# A nanobody against a Rhodococcus DUF1579 protein

This site mixes nonpolar side chains on β-strands with carboxylates in strands and loops. Covering nonpolar surface is favorable, but burying a carboxylate without a partner is costly, and a binder has to manage both.

The target is a DUF1579 domain-containing protein from an unclassified Rhodococcus: MNALGPLLPILGTWNTNGRVVGDGVTVVGTDTYRRLPGESWIAHDVDVVMGTDHVVAHELIGGEHSSGGWAMYAFDSAAQPTLMRLTLQDDATLLLEGDGVRSRLDLRAGTGRMRAEWERVDDGAWAPWMTLTFDRIV

The starting nanobody is: EVQLVESGGGLVQAGGSLRLSCAASGSTVSGVSVGWYRQAPGKQRVVVASINRDGIITYSNSVKGRFTISRDNAKNTVYLQMNSLKPEDTAVYYCWLLRTAKFYYWGQGTQVTVSS

In silico complex, binder last:
């Protein structure tokens, strides 16, 4: 079981702003990370508008991924949750990957700010598709 | 595993029509956002049309009045009817599907070429 210590900087509620690469579709809303009882898991709640689409998603981060790092379980309209792997790249960068997508989350993109750069596999190569900025609500 | 398979592209004269189809598996086309991008050589991908999970349809200004997006939930298929085609519509057209903010899928694309 991995310690959650390196992940503690993500805790809180964040104003989310971003864009899908190329078409300018905006992403606006909130991301909330909170510790669950027992302190082995973080709940991540997504509540954003992406273009005209209201997206609500729930994710659990913690435990141990079989390939190393933390597990993230994403719950959406599929019958089974999507499992992703979360790893620490350095003391300020998290890498989330699985199901043909990945994100680099920069924990120190500014005062009270995180930044995520999302990519997906397109014809065998990683291509950027979305950039998000998270500003802490205090 | 989500898979999207586009078909219906080809060569057409200006003023003509084409109907693109996108068969989905691994996800329904209802209850999610779906749409079409296109990418011309040397250009960025741009959204052409979309249907959000609430059924709201959006078109880019360049195709309004000429293109119609629809979905058939029973066949799990998304369509793009393209009328009054112009040479500037020449591009690879990609069907896309968004389940959550991070699970975004494209198909392989289908080439549309509009000759003058």
């Amino acid at each position: 079981m991995n310690a959650l210590g390196p992940l503690l900087p993500i805790l809180g509620t964040w104003n989310t702003n971003g864009r899908v690469v190329g078409d300018g579709v905006t992403v606006v809303g909130t991301d909330t990370y909170r510790r669950l009882p027992g302190e082995s898991w973080i709940a991540h709640d997504v509540d954003v508008v992406m273009g005209t689409d209201h997206v609500v998603a729930h994710e659990l981060i913690g435990g141990e991924h079989s390939s190393g790092g933390w597990a993230m379980y994403a719950f959406d309209s599929a019958a089974q949750p999507t499992l992703m792997r979360l790893t620490l790249q350095d003391d300020a960068t998290l890498l989330l990957e699985g199901d043909g997508v990945r994100s680099r989350l920069d924990l120190r993109a500014g005062t009270g700010r995180m930044r995520a750069e999302w990519e997906r596999v397109d014809d065998g190569a990683w291509a950027p598709w979305m950039t998000l900025t998270f500003d802490r609500i205090v | 595993e989500v898979q999207l398979v586009e078909s219906g592209g080809g060569l057409v004269q200006a003023g003509g029509s084409l109907r693109l189809s996108c068969a989905a598996s691994g996800s329904t086309v209802s209850g999610v956002s779906v749409g079409w991008y296109r990418q011309a050589p040397g250009k960025q991908r741009v959204v052409v049309a979309s249907i959000n999970r609430d059924g709201i349809i959006t078109y880019s200004n360049s195709v309004k009045g000429r293109f119609t997006i629809s979905r058939d939930n029973a066949k799990n298929t998304v369509y793009l009817q393209m009328n009054s085609l112009k040479p500037e519509d020449t591009a690879v057209y990609y069907c896309w599907l968004l389940r959550t903010a991070k699970f975004y899928y494209w198909g392989q694309g289908t080439q549309v070429t509009v000759s003058s």

All structures and effects here come from computation, not experiment. Numbering runs sequentially along each chain, without an antibody scheme. Each variant is built on and compared with the incumbent, the best design so far.

## CDR3 and its neighbor CDR1

The starting design has no reliable pose, so its residues have no assignable contacts. The first variant puts proline in place of both Ala101 and Lys102 in CDR3. The pair is predicted to be harmless but no help, and is not kept. Stiffening the loop here leaves the pose unresolved.

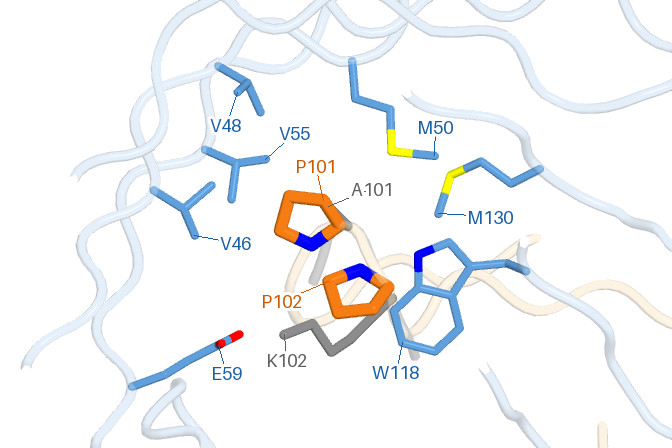
Prolines at binder positions 101 and 102 near target Val46, Glu59 and Trp118, with old side chains gray, new ones orange and target residues blue. Dashes in these pictures mark polar contacts in a single prediction; only those that persist from model to model count as bonds in the text.

Next come serine in place of Lys102 and proline in place of Tyr104. By the model, this variant is less likely to bind. It removes a charge and a backbone NH, but without a dependable pose neither can be blamed.

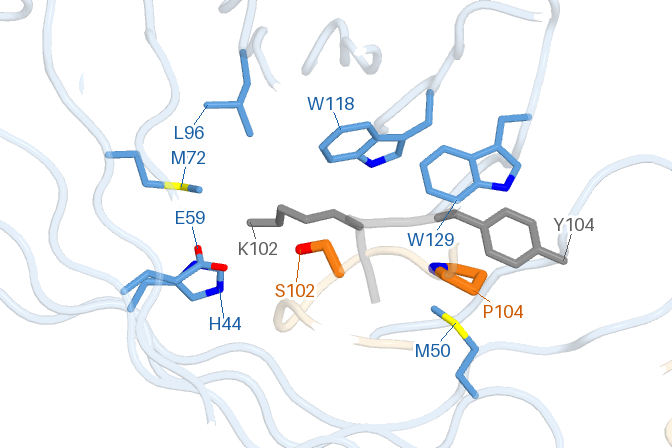
Serine at binder position 102 and proline at 104, with target Glu59, Trp118 and Trp129.

Serine in place of Val32, in CDR1, is paired with valine in place of Phe103. The result is a predicted loss. Both reduce nonpolar bulk, though there are no trustworthy contacts to explain the effect.

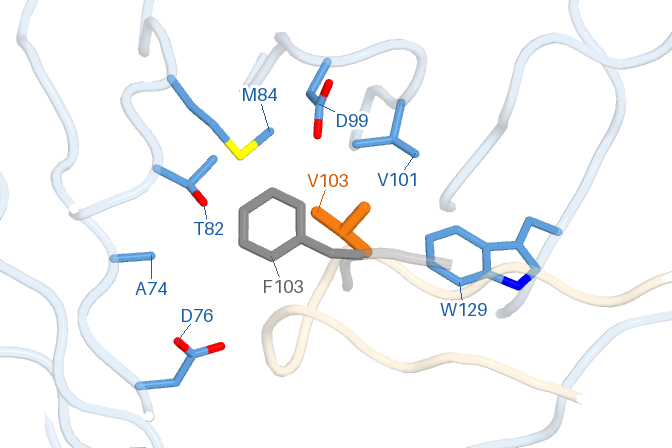
Valine at binder position 103, with target Thr82, Met84 and Asp99.

Another variant has threonine in place of Arg99 and histidine in place of Lys102. These are expected to reduce affinity. The pose stays uncertain, but giving up two positive charges may suit an acidic target poorly.

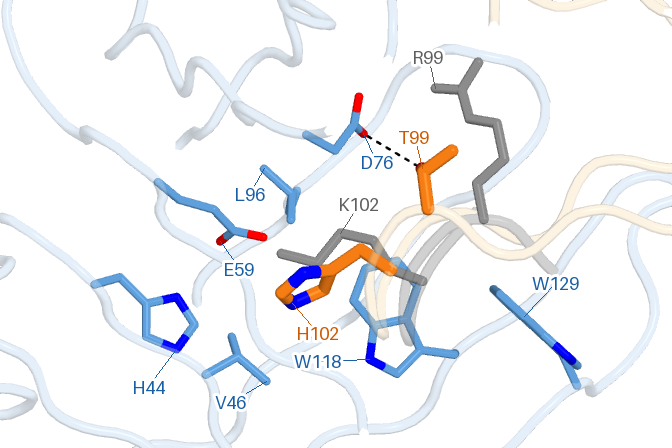
Threonine at binder position 99 and histidine at 102, with target Glu59, Asp76 and Trp118.

Phenylalanine in place of Leu98 comes with glutamate in place of Phe103. The combination is predicted to be harmful. An added carboxylate could be repelled here, although no firm pose supports that inference.

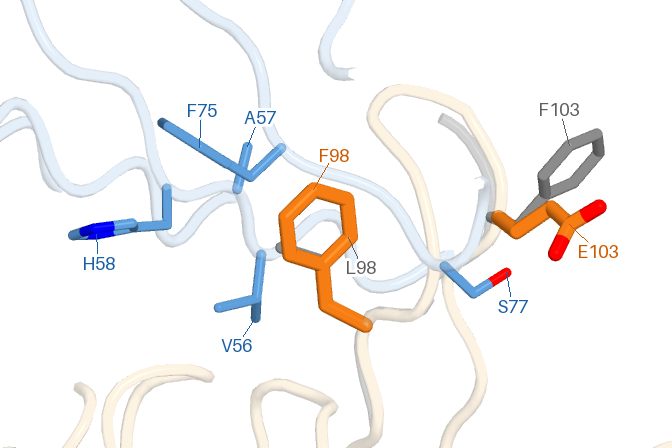
Phenylalanine at binder position 98 and glutamate at 103 near target Ala57, His58 and Phe75, with the old binder laid onto the new pose.

With alanine in place of Thr100 and lysine in place of Tyr104, the nanobody is less likely to bind, by the model. Its placement remains unsettled, and extra positive charge is apparently not sufficient. The starting design is still the incumbent.

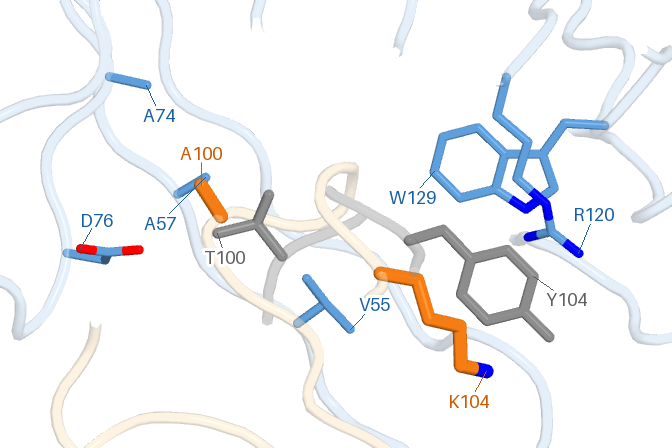
Alanine at binder position 100 and lysine at 104, with target Asp76, Arg120 and Trp129.

The next variant has proline in place of Val32 and serine in place of Thr100. This is a predicted gain, and it becomes the incumbent. A credible pose now appears, in which Pro32 grazes target Ser77 and Ser100 lightly touches target Val55, Ala57 and Asp76. Such slight contacts explain little; loop shape may be what changes.

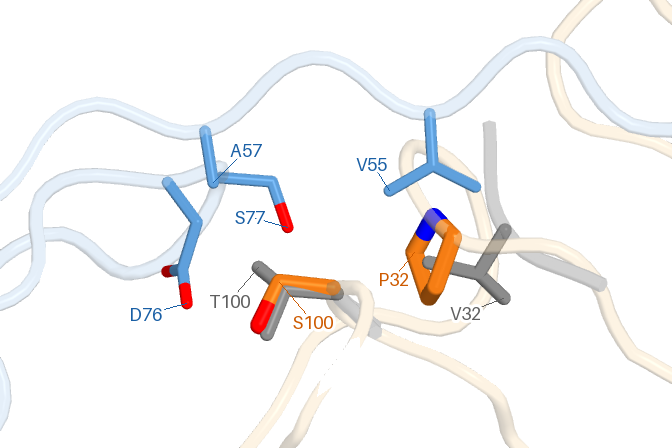
Proline at binder position 32 and serine at 100, with target Val55, Ala57, Asp76 and Ser77.

## CDR3 against the strands and acidic residues

In this pose, binder Arg99 packs against and forms a salt bridge with target Asp76, and hydrogen-bonds to target Thr82. Binder Lys102 pairs with target Glu59 and lies against target Leu96 and Trp118. Tyrosine in place of Arg99 and isoleucine in place of Lys102 bring a large predicted loss. The pose is no longer reliable, probably because neither replacement can balance a carboxylate.

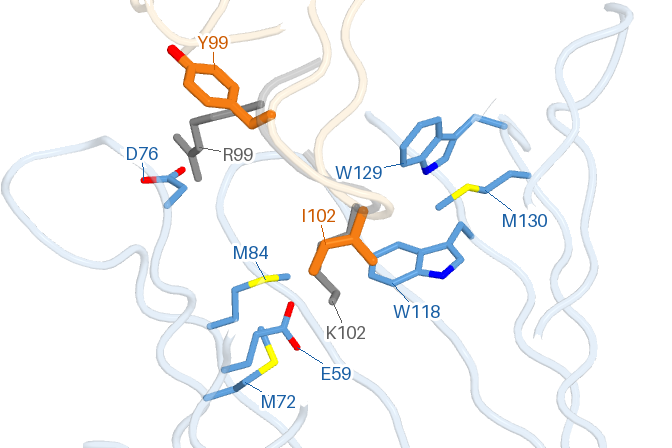
Tyrosine at binder position 99 and isoleucine at 102, with target Glu59, Asp76 and Trp118.

Histidine in place of Arg99 removes the same arginine, this time alongside alanine in place of Gly31, which only brushes target Ser77. The variant is expected to reduce affinity sharply and has no settled pose. Histidine is shorter and mostly neutral, so it likely cannot sustain the Asp76 salt bridge, though the alanine may contribute.

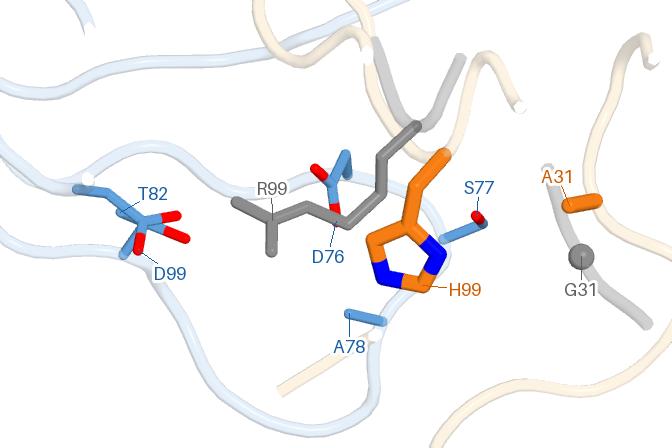
Alanine at binder position 31 and histidine at 99, with target Asp76, Ser77 and Thr82.

Serine in place of Gly31 is then combined with arginine in place of Ala101. That alanine makes only glancing contact with target Val46, Val48, Met50, Val55, Trp129 and Met130. By the model, the variant is far more likely to bind, and both substitutions are carried forward.

Ser31 still just brushes target Ser77, while Arg101 forms a salt bridge with target Asp31 and packs against target Val46, Met50, Met130 and Leu132. Arginine plausibly fits because its hydrocarbon stem covers nonpolar surface while its tip reaches an acid, though its effect is not isolated. Nearby, binder Leu98 gains target Val55, Lys102 gains target Met84, and the Tyr104 backbone hydrogen-bonds to target Arg120. Binder Phe103 loses target Ala74 and Met84, and Tyr105 loses a hydrogen bond to target Asp99.

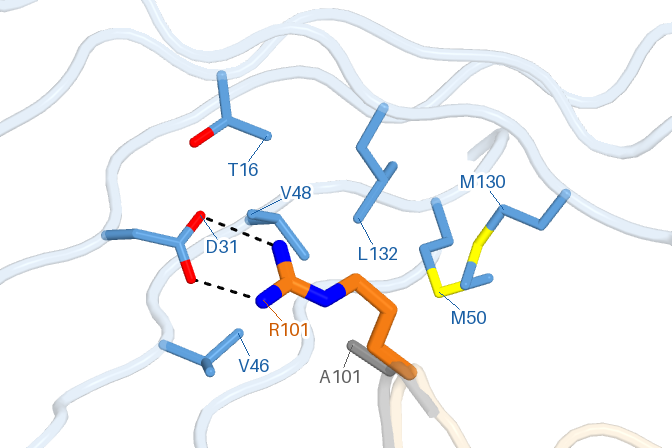
Arginine at binder position 101, with target Asp31, Val46, Met50, Met130 and Leu132.

Binder Leu98 now rests on target Met50, Asp53 and Val55, and Phe103 on target Thr82 and Asp99. Glutamine in place of Leu98 with arginine in place of Phe103 is predicted to be very harmful. No convincing pose remains. Nonpolar packing seems to matter at one or both positions, even with an aspartate nearby.

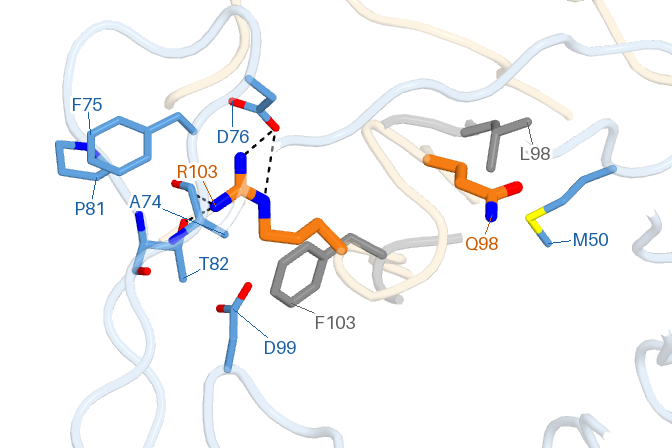
Glutamine at binder position 98 and arginine at 103, with target Met50, Asp76, Thr82 and Asp99.

## CDR1, CDR2 and the rim of the site

Neither Ser30 in CDR1 nor Ile56 in CDR2 touches the target consistently. Lysine in place of Ser30 and serine in place of Ile56 are expected to enhance affinity, and this variant takes over as incumbent. Lys30 makes a backbone-to-backbone hydrogen bond with target Ser77, while Ser56 has no lasting contact. Binder Asn52 gains hydrogen bonds to target Thr52 and packs against target Asp53, although Leu98 loses target Val55 and Trp106 loses target Val20. The benefit may be indirect, through a reseating of the loops.

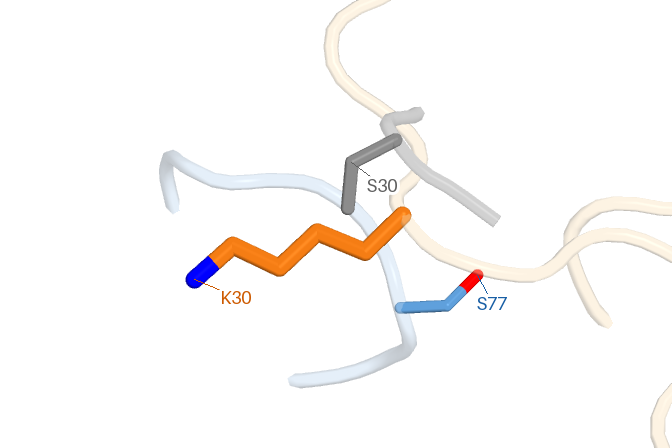
Lysine at binder position 30, with target Ser77.

Binder Ser33 packs against target Asp53, while Tyr104 contacts target Val20 and Trp129 and bonds through its backbone to target Arg120. Alanine in place of Ser33 and leucine in place of Tyr104 give a predicted gain and are kept. Ala33 retains Asp53, and Leu104 retains Trp129 and Arg120, but the Val20 contact and the Lys30 backbone bond disappear. The contacts do not explain the improvement, though they suggest that neither hydroxyl is needed.

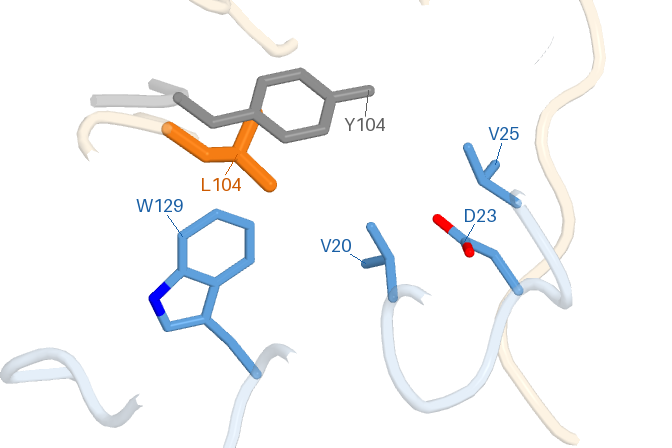
Leucine at binder position 104, with target Val20, Asp23, Val25 and Trp129.

Tyrosine in place of Asn52 removes an amide that hydrogen-bonds to target Thr52, including its backbone, and packs against Thr52 and Asp53. With it comes tyrosine in place of Leu104, the residue against target Trp129. The variant is much less likely to bind, by the model, and cannot be placed reliably. Since earlier incumbents tolerate Tyr104, suspicion falls on position 52, where a bulky ring probably cannot reproduce the amide's bonds.

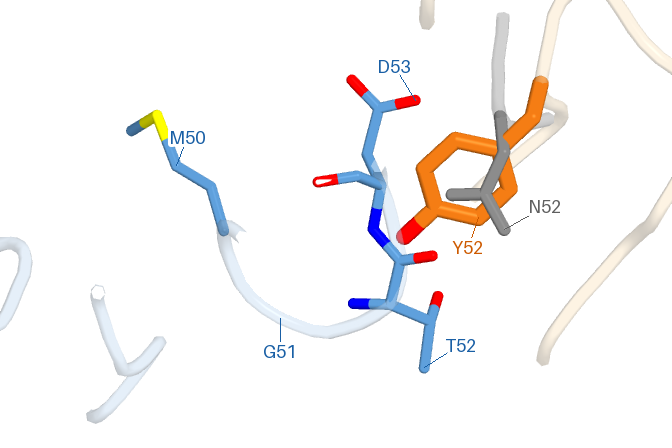
Tyrosine at binder position 52 near target Met50, Thr52 and Asp53, with the variant laid onto the incumbent's pose.

Valine in place of Thr28, which skims target Ser77, Ala78 and Ala79, is paired with asparagine in place of Arg99. That arginine now bridges both target Asp76 and Asp99 and still bonds to Thr82. The predicted loss is large, and the pose becomes unreliable. A short neutral amide is unlikely to serve two carboxylates, consistent with the other replacements of Arg99, though none is tested alone.

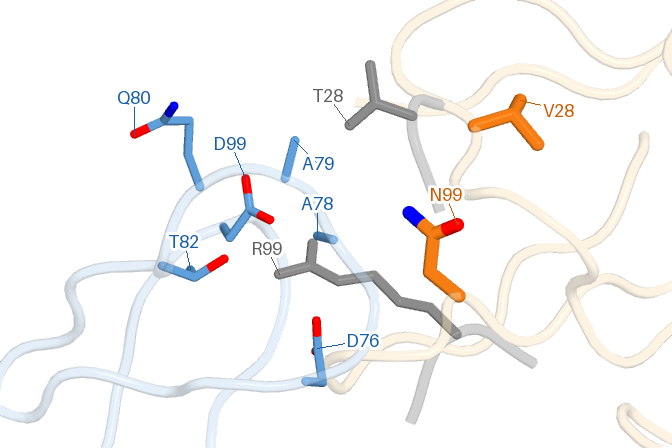
Valine at binder position 28 and asparagine at 99 near target Asp76, Ala78, Thr82 and Asp99, with the variant laid onto the incumbent's pose.

## The interface as a whole

The best design carries Lys30, Ser31, Pro32, Ala33, Ser56, Ser100, Arg101 and Leu104. It has a confidently modelled interface and is predicted to be far more likely to bind than the start.

Its sequence is: EVQLVESGGGLVQAGGSLRLSCAASGSTVKSPAVGWYRQAPGKQRVVVASINRDGSITYSNSVKGRFTISRDNAKNTVYLQMNSLKPEDTAVYYCWLLRSRKFLYWGQGTQVTVSS

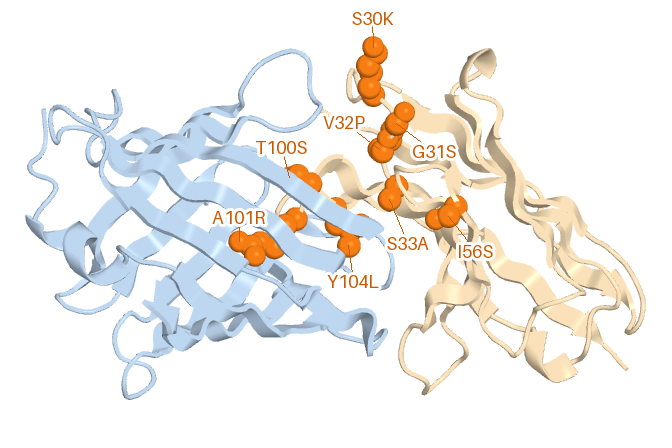
The final complex, with the target pale blue, the binder pale orange and side chains that differ from the start as orange spheres.

The predictions favor long, positively charged side chains in CDR3 that reach the target's acids: Arg99 to Asp76 and Asp99, Arg101 to Asp31, and Lys102 to Glu59. The last two also cover nonpolar target surface, including Met50, Met130, Met84 and Trp118. Around them, the model prefers nonpolar residues, with Leu98 on target Met50, Phe103 on target Thr82 and Val101, and Leu104 on target Trp129.

Small polar side chains suit the target's loops, with binder Ser100 bonding to Asp76 and binder Asn52 to Thr52. Binder Arg53, never varied, adds a salt bridge to target Asp53, and CDR1 is best kept with Pro32 and Ala33. With the caveat that every substitution is tested in a pair, the predictions argue against neutralizing binder positions 99 and 102, making 98 and 103 polar or charged, or putting a bulky ring at 52.